Mutating a nanobody against a Parcubacteria NADPH-dependent FMN reductase

Target, NADPH-dependent FMN reductase from the Parcubacteria group: MTKLYIPVILGTAHEGRASEKAAKYLFDQLSKNDAVETELVDVRDFAFGHTIPSWEKSSDAEKWREKAQRADGFIIVTPEYNHGYPGELKILLDTAYDQYVKKPVLLCGVSAGGFGGVRVVQSLLPIVHELGLVATQETLNFPKINDAFDESGKPTDPKMDERVTEAFDELLWFTNALKVARTNT

Starting nanobody, numbered sequentially along the chain: QVQLQESGGGLVQPGGSLTLSCAASGYTSGFLRMGWFRQAPGKENEGVAAIYLYTGVKTYADSVKGRFTISRDNAKDTVYLRMNSLKPEDTAIYYCASATRPGRGRFKPNYWGQGTQVTVSS

The predicted pose of the binder on its target:
């Protein structure tokens, strides 16, 4: 049985980034599914400092393009900075284009405050739409991120595991359905 | 047309066992979650057990944990509820249900079966 490949994108390179806790938690939860291969993709590893557009040859950008081409679906974990997403996330996303088409994405927002990144999720919707991604209906939100996980990385909200299960269930539906559709045409 | 058809209900003595089944037909490929609800006389409808179809995670009401087991036969689009150690308070109409949308941690069905009676009586 060929595993689905679904990378988890950690969307900020900030040295003190608290969103890493959420990305690692989601990576760990998804790793429990034997039908899925997953990987933490850290935008730090793609810190070009400028846009490399998707039509430009670049050995540095090709590292992401190859992963994006192989991906059957995506998870994006991003903090909310000034109602938006980090610049380094946008730089990474902009290195590819055709590699995203007709693949699903689960958007996950992170905040220090009580909103859980709802605004950054909204600001990403037109971007992922233009890239040809299908955003799932369920999103994930991690408010009060500095208190959201205990020392072992377990969520302090007792309902978080089920919310993640539900979001992954929808993501996997789309990942399977769209992979079949792409391979039969 | 989505149809959910329950079977396996009946009369059983306390301590006994029953297995309910729910056969789904029609446009079932969009289901994300299936499960069972029950309604006892004079009581509100309550969730009993459910399964997330693509992660395989199962959930149970506290009143049935350890006694009831939900399972799925992917080849037949069928879910089962094995009910052991039945008590008189398990007497209810049991409904199969399915959802095509996320429920934010709650099972919010948009398709329902007709129900099957389970009676636990000495």

All structures and outcomes below came from a computational model, so they are plausible predictions that no measurement has confirmed.

Step 1. G105R, in CDR3, was expected to make the nanobody a weaker binder. Gly105 had hydrogen bonded through its backbone to the target's Glu166. Arginine kept that bond but brought a positive charge close to the target's Arg163, and repulsion between the two was a likely cause. The starting design remained the parent sequence.

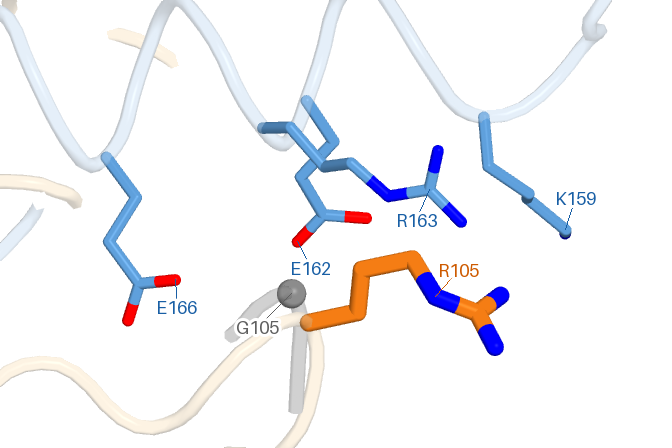
G105R near the target's Lys159, Glu162, Arg163 and Glu166, with the old side chain in gray, the new one in orange and target residues in blue. Here and below, any dashes link polar atoms that lie close in one sampled model; the text counts only contacts that most of the models share.

Step 2. T59K, in CDR2, also gave a weaker predicted binder. Thr59 had only grazed the target's Glu162, whereas the longer lysine lay against it, though without forming a salt bridge. The added contact did not explain the decline, and the mutation was dropped.

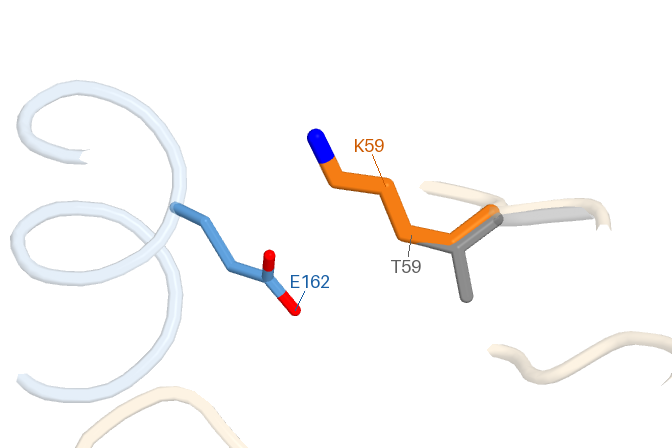
T59K beside the target's Glu162.

Step 3. With Y52L, in CDR2, the nanobody was expected to be a much weaker binder. Tyr52 had hydrogen bonded to the target's Glu162 and rested against Glu162, Thr165, Glu166 and Asp169, all on one helix. The leucine variant could not be placed reliably on the target. Leucine has neither the broad ring nor the hydroxyl, so it probably could do neither of tyrosine's jobs.

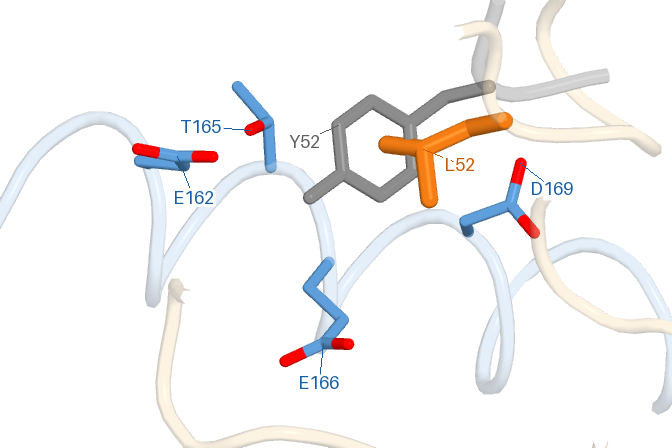
Y52L with the target's Glu162, Thr165, Glu166 and Asp169.

Step 4. F31A, in CDR1, produced what was predicted to be a far weaker binder. Phe31 had made only glancing contact with the target's Trp173, yet the alanine variant had no dependable binding position. So small a contact could hardly account for this, which suggested that the ring supported the nanobody's own loops.

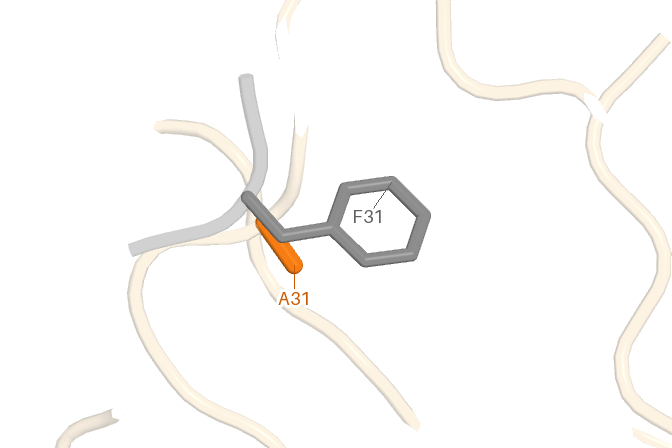
F31A, with no target residue near enough to be drawn.

Step 5. The pair T55V/R104G was expected to yield a stronger binder. In CDR2, Val55 kept threonine's contacts with the target's Phe168 and Asp169 and its backbone hydrogen bond to Asp169, but no longer leaned on Thr165. Trading a hydroxyl for a methyl may have suited the nonpolar ring of Phe168. In CDR3, Gly104 preserved the backbone bond to the target's Glu166, so that bond did not need the arginine side chain. Neither mutation was tried alone, leaving the credit undivided. The double mutant became the parent sequence.

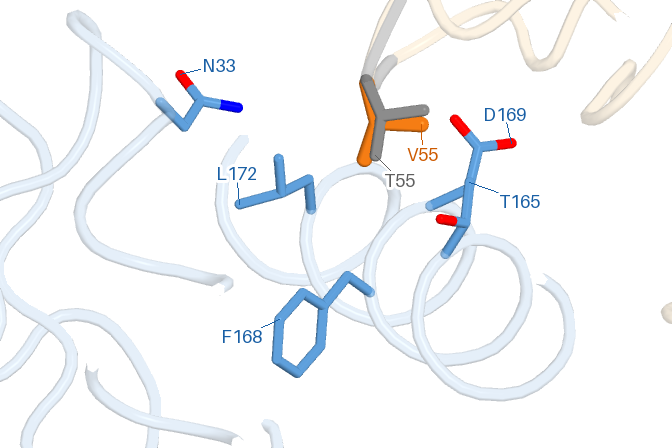
T55V among the target's Asn33, Thr165, Phe168, Asp169 and Leu172.

Step 6. A much weaker binder was predicted for P102R/G105N, both in CDR3. In the parent sequence, Pro102 sat against the target's Gln137, Glu138, Glu166 and Glu170, and the backbone of Gly105 bonded to Glu166. The variant found no convincing arrangement on the target. Arginine might seem a good match for three glutamates, but replacing a proline and a glycine could have reshaped the loop. The two effects could not be separated.

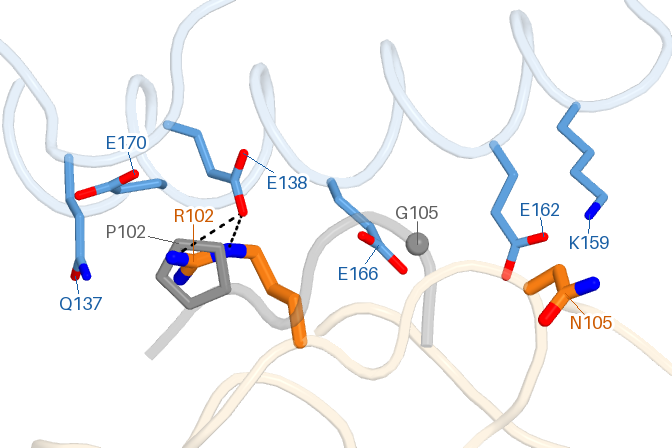
P102R/G105N with the target's Gln137, Glu138, Lys159, Glu162, Glu166 and Glu170.

Step 7. G103K was expected to leave the nanobody a far weaker binder. Gly103 had supplied another of the CDR3 backbone hydrogen bonds to the target's Glu166, and with lysine there the complex became too uncertain to interpret. Despite the complementary charge, the turn may have needed glycine's small size or its unusual range of backbone angles.

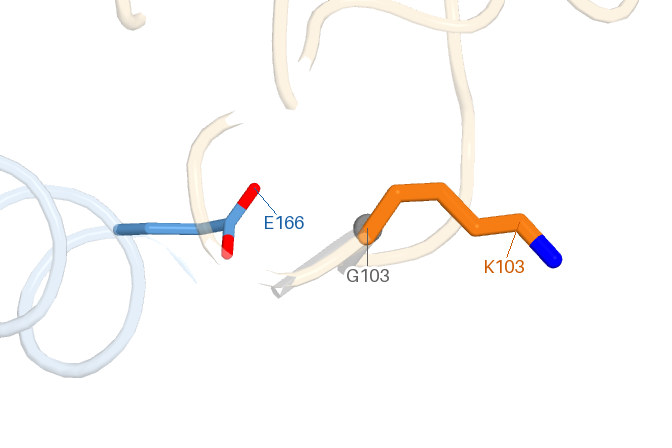
G103K next to the target's Glu166.

Step 8. Y52H made for a much weaker predicted binder. No trustworthy placement emerged to show a replacement for Tyr52's bond to the target's Glu162 or its contacts along the helix. Histidine is aromatic and can donate a hydrogen bond, but its smaller ring probably could not reach the carboxylate while covering the same surface.

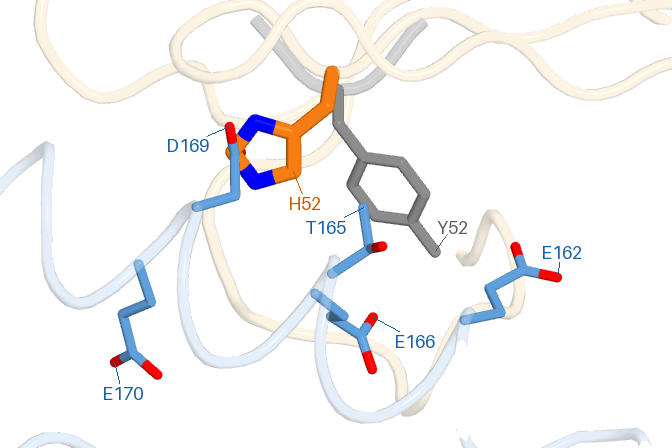
Y52H, laid onto the earlier design's pose, with the target's Glu162, Thr165, Glu166, Asp169 and Glu170.

Step 9. The F31V variant was expected to be a far weaker binder. Val31 made no consistent contact with the target, and losses appeared elsewhere: the nanobody's Leu32 and Pro102 both came away from the target's Glu170, and its Arg101 lost a hydrogen bond to the target's Gln137. Together with the alanine result, this suggested that the bulky Phe31 helped position both CDR1 and CDR3.

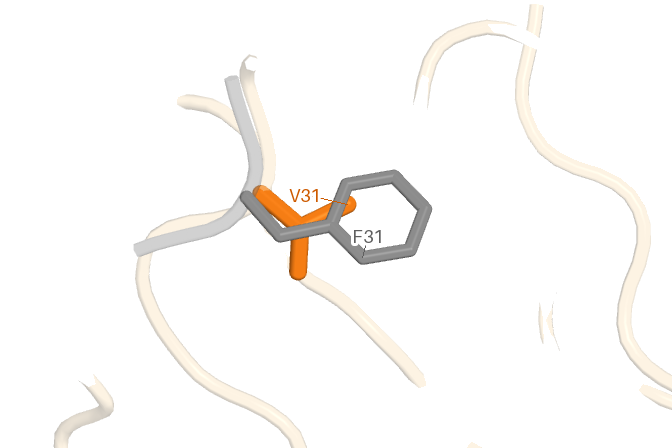
F31V, with no target residue lying within drawing range.

Step 10. For Y52W, the prediction was again a much weaker binder. Where Tyr52 had fitted against the target's Glu162, Thr165, Glu166 and Asp169, the tryptophan variant settled into no clear position. Its ring is wider and presents its hydrogen bond donor in a different place, so aromatic character alone was apparently insufficient.

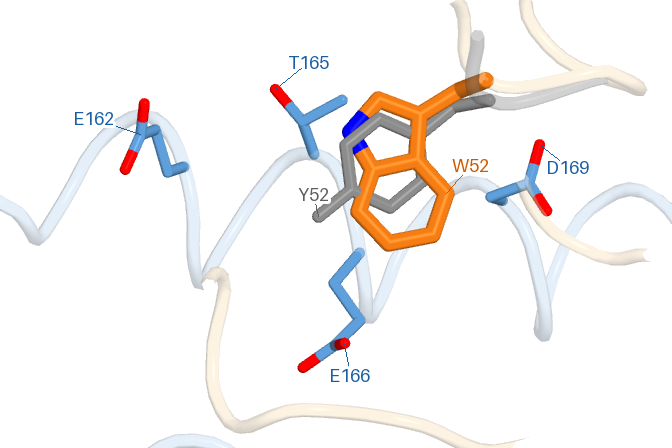
Y52W facing the target's Glu162, Thr165, Glu166 and Asp169.

Step 11. Combining L32Y/Y52L gave a nanobody expected to be a far weaker binder. Leu32, in CDR1, had lain against the target's Glu170 and Trp173, while Tyr52 had held Glu162 and its helical neighbors. The variant could not be docked with any assurance. Y52L alone had done the same to the starting design, so little could be learned about tyrosine at position 32.

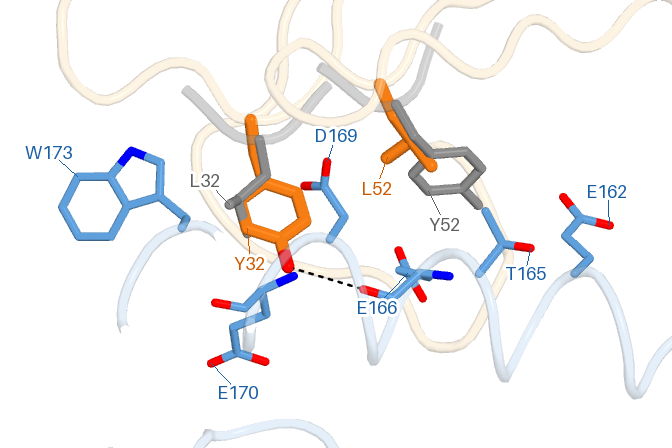
L32Y/Y52L with the target's Glu162, Thr165, Glu166, Asp169, Glu170 and Trp173.

Step 12. L32F by itself was predicted to give a much weaker binder. Unlike leucine, Phe32 did not touch the target's Trp173, and it lay instead on Glu166, Asp169 and Glu170. The nanobody's Tyr54 picked up the target's Leu172 but stopped packing against Asp169. Two backbone hydrogen bonds also disappeared, from the nanobody's Ser29 to Trp173 and from its Leu53 to Asp169. The larger ring seemed to have pushed the neighboring loops out of register.

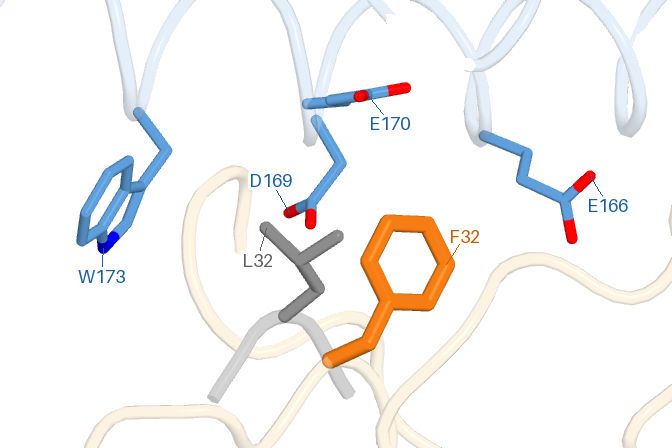
L32F near the target's Glu166, Asp169, Glu170 and Trp173.

Step 13. With S29I, in CDR1, a far weaker binder was expected. Ser29 had hydrogen bonded to the target's Trp173 through its backbone, and the isoleucine variant had no well-defined binding mode. A backbone bond can in principle survive a substitution, but the bulky, branched side chain may have prevented the close approach or loop shape it required.

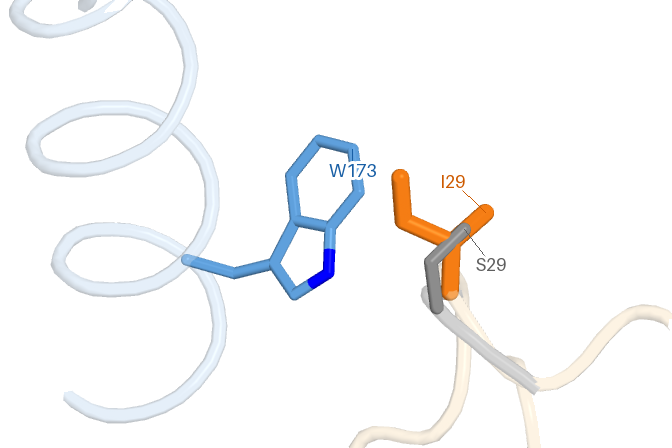
S29I beside the target's Trp173.

Step 14. The CDR3 pair R101N/P102N was expected to be a much weaker binder than the parent sequence. Arg101 had hydrogen bonded to the target's Gln137, and Pro102 had nestled against Gln137, Glu138, Glu166 and Glu170. With two asparagines, the nanobody's position was unresolved. Losing the proline's rigidity was a plausible cause, as in step 6, though it again shared the result with a second mutation.

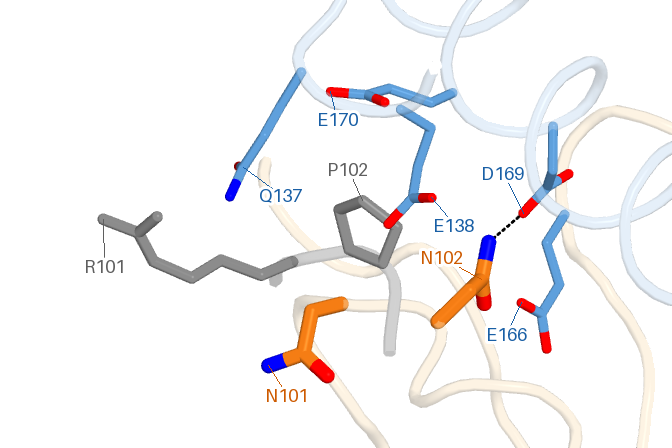
R101N/P102N with the target's Gln137, Glu138, Glu166, Asp169 and Glu170.

Step 15. P102H alone gave a far weaker predicted binder. His102 still touched the target's Glu166 and gained both packing and a hydrogen bond at Asp169, but gave up Gln137, Glu138 and Glu170. Elsewhere, the nanobody's Leu32 left Glu170, and the target's Glu162 lost both its salt bridge with the nanobody's Arg33 and its hydrogen bond with Tyr52. The compact proline apparently maintained a fit across all three loops that one new bond could not replace.

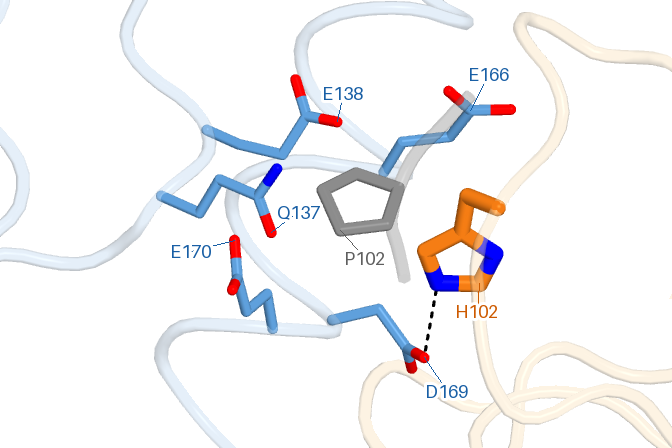
P102H among the target's Gln137, Glu138, Glu166, Asp169 and Glu170.

Step 16. Y52R was expected to turn the nanobody into a much weaker binder. Tyr52 faced three acidic target residues, Glu162, Glu166 and Asp169, yet the arginine variant reached no credible complex. As with leucine, histidine and tryptophan, the likely shortcoming was geometry: the site seemed to need a flat ring with a hydroxyl at its tip more than an opposite charge.

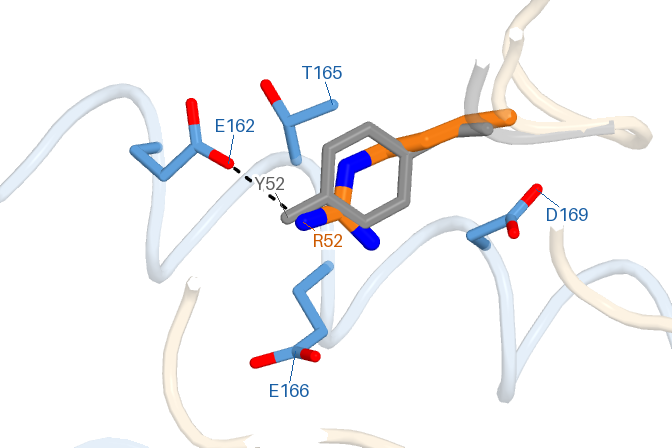
Y52R with the target's Glu162, Thr165, Glu166 and Asp169.

Step 17. Y54M, in CDR2, was expected to produce a stronger binder. Tyr54 had touched the target's Asp169 and Trp173 and made a backbone hydrogen bond to Asp169. Met54 retained all of this and also reached Leu172 and Asn176. Its flexible, nonpolar chain probably followed the surface around Leu172 and Trp173 better than a rigid ring could. Y54M joined T55V/R104G in the parent sequence.

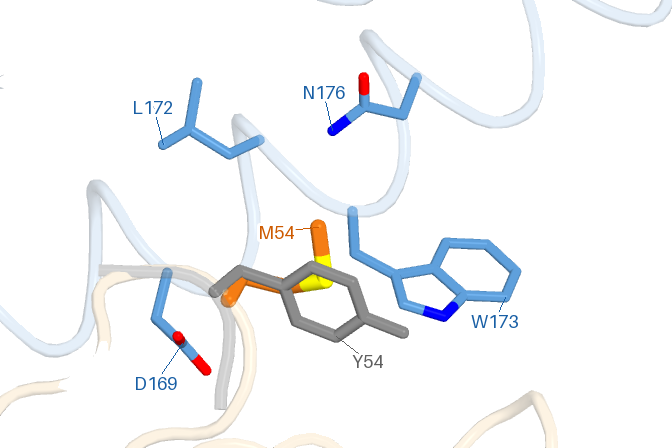
Y54M against the target's Asp169, Leu172, Trp173 and Asn176.

Step 18. R101N/R106Y, both in CDR3, gave a much weaker predicted binder. In this parent sequence Arg101 only brushed the target's Gln137, whereas Asn101 hydrogen bonded to it. Tyr106, like the arginine before it, was marginally in contact with the target's Glu166. These contacts did not explain the outcome. Removing two positive charges near an acidic surface may have mattered, but neither mutation was tested alone, and both were discarded.

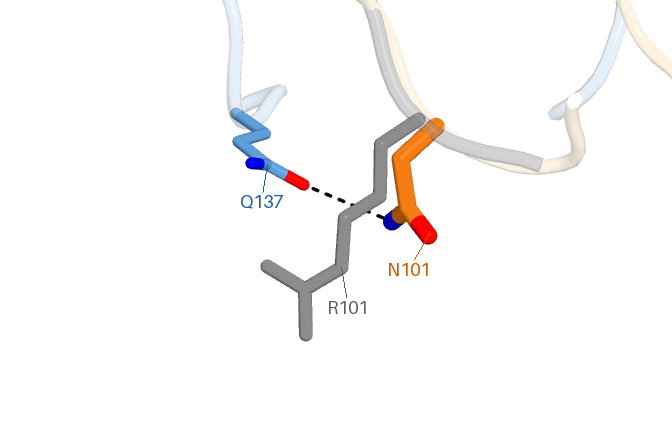
R101N beside the target's Gln137.

The best design overall was the one from step 17, carrying Y54M/T55V/R104G. It was expected to be a much stronger binder than the starting nanobody, although its modelled interface was only moderately certain.

Final sequence: QVQLQESGGGLVQPGGSLTLSCAASGYTSGFLRMGWFRQAPGKENEGVAAIYLMVGVKTYADSVKGRFTISRDNAKDTVYLRMNSLKPEDTAIYYCASATRPGGGRFKPNYWGQGTQVTVSS

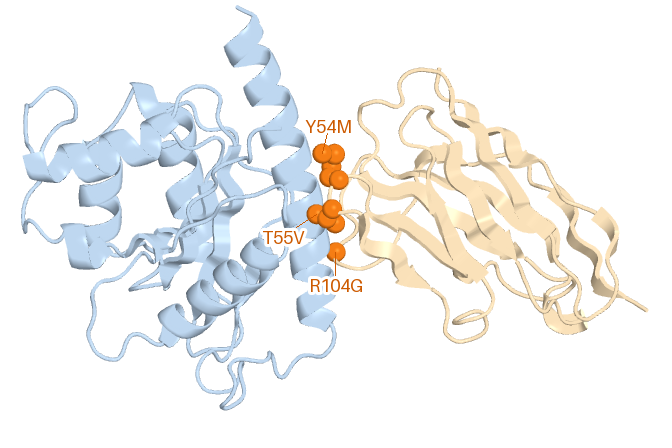
The whole final complex, with the target in pale blue, the nanobody in pale orange and the side chains that differ from the start as orange spheres.

Overall, the predictions favored a close fit along the target's largely acidic helix from Glu162 to Asn176. At one end, Glu162 took a salt bridge from the nanobody's Arg33 and a hydrogen bond from Tyr52, for which no tested substitute served. In the middle, the target's Glu166 bonded to the backbone of Gly103, Gly104 and Gly105, while Pro102 bridged the helix and the target's Gln137 and Glu138 loop. Further along, moderately sized nonpolar side chains were favored: Val57 on the target's Thr165, Val55 on Phe168, Leu32 on Glu170 and Trp173, and Met54 on Leu172, Trp173 and Asn176. Backbone bonds from the nanobody's Met54 and Val55 to Asp169, and from its small Ser29 to Trp173, completed the site.

The predictions argued against adding bulk at nanobody positions 29, 32, 103 and 105, replacing Pro102, or shrinking Phe31, which mattered despite scarcely meeting the target. They also gave no support to adding lysine or arginine simply because the surface is acidic, particularly near the target's Arg163, or to removing Arg101 and Arg106 together. What they favored was keeping the loop shapes and backbone bonds while extending nonpolar contact toward the target's Leu172 and Trp173.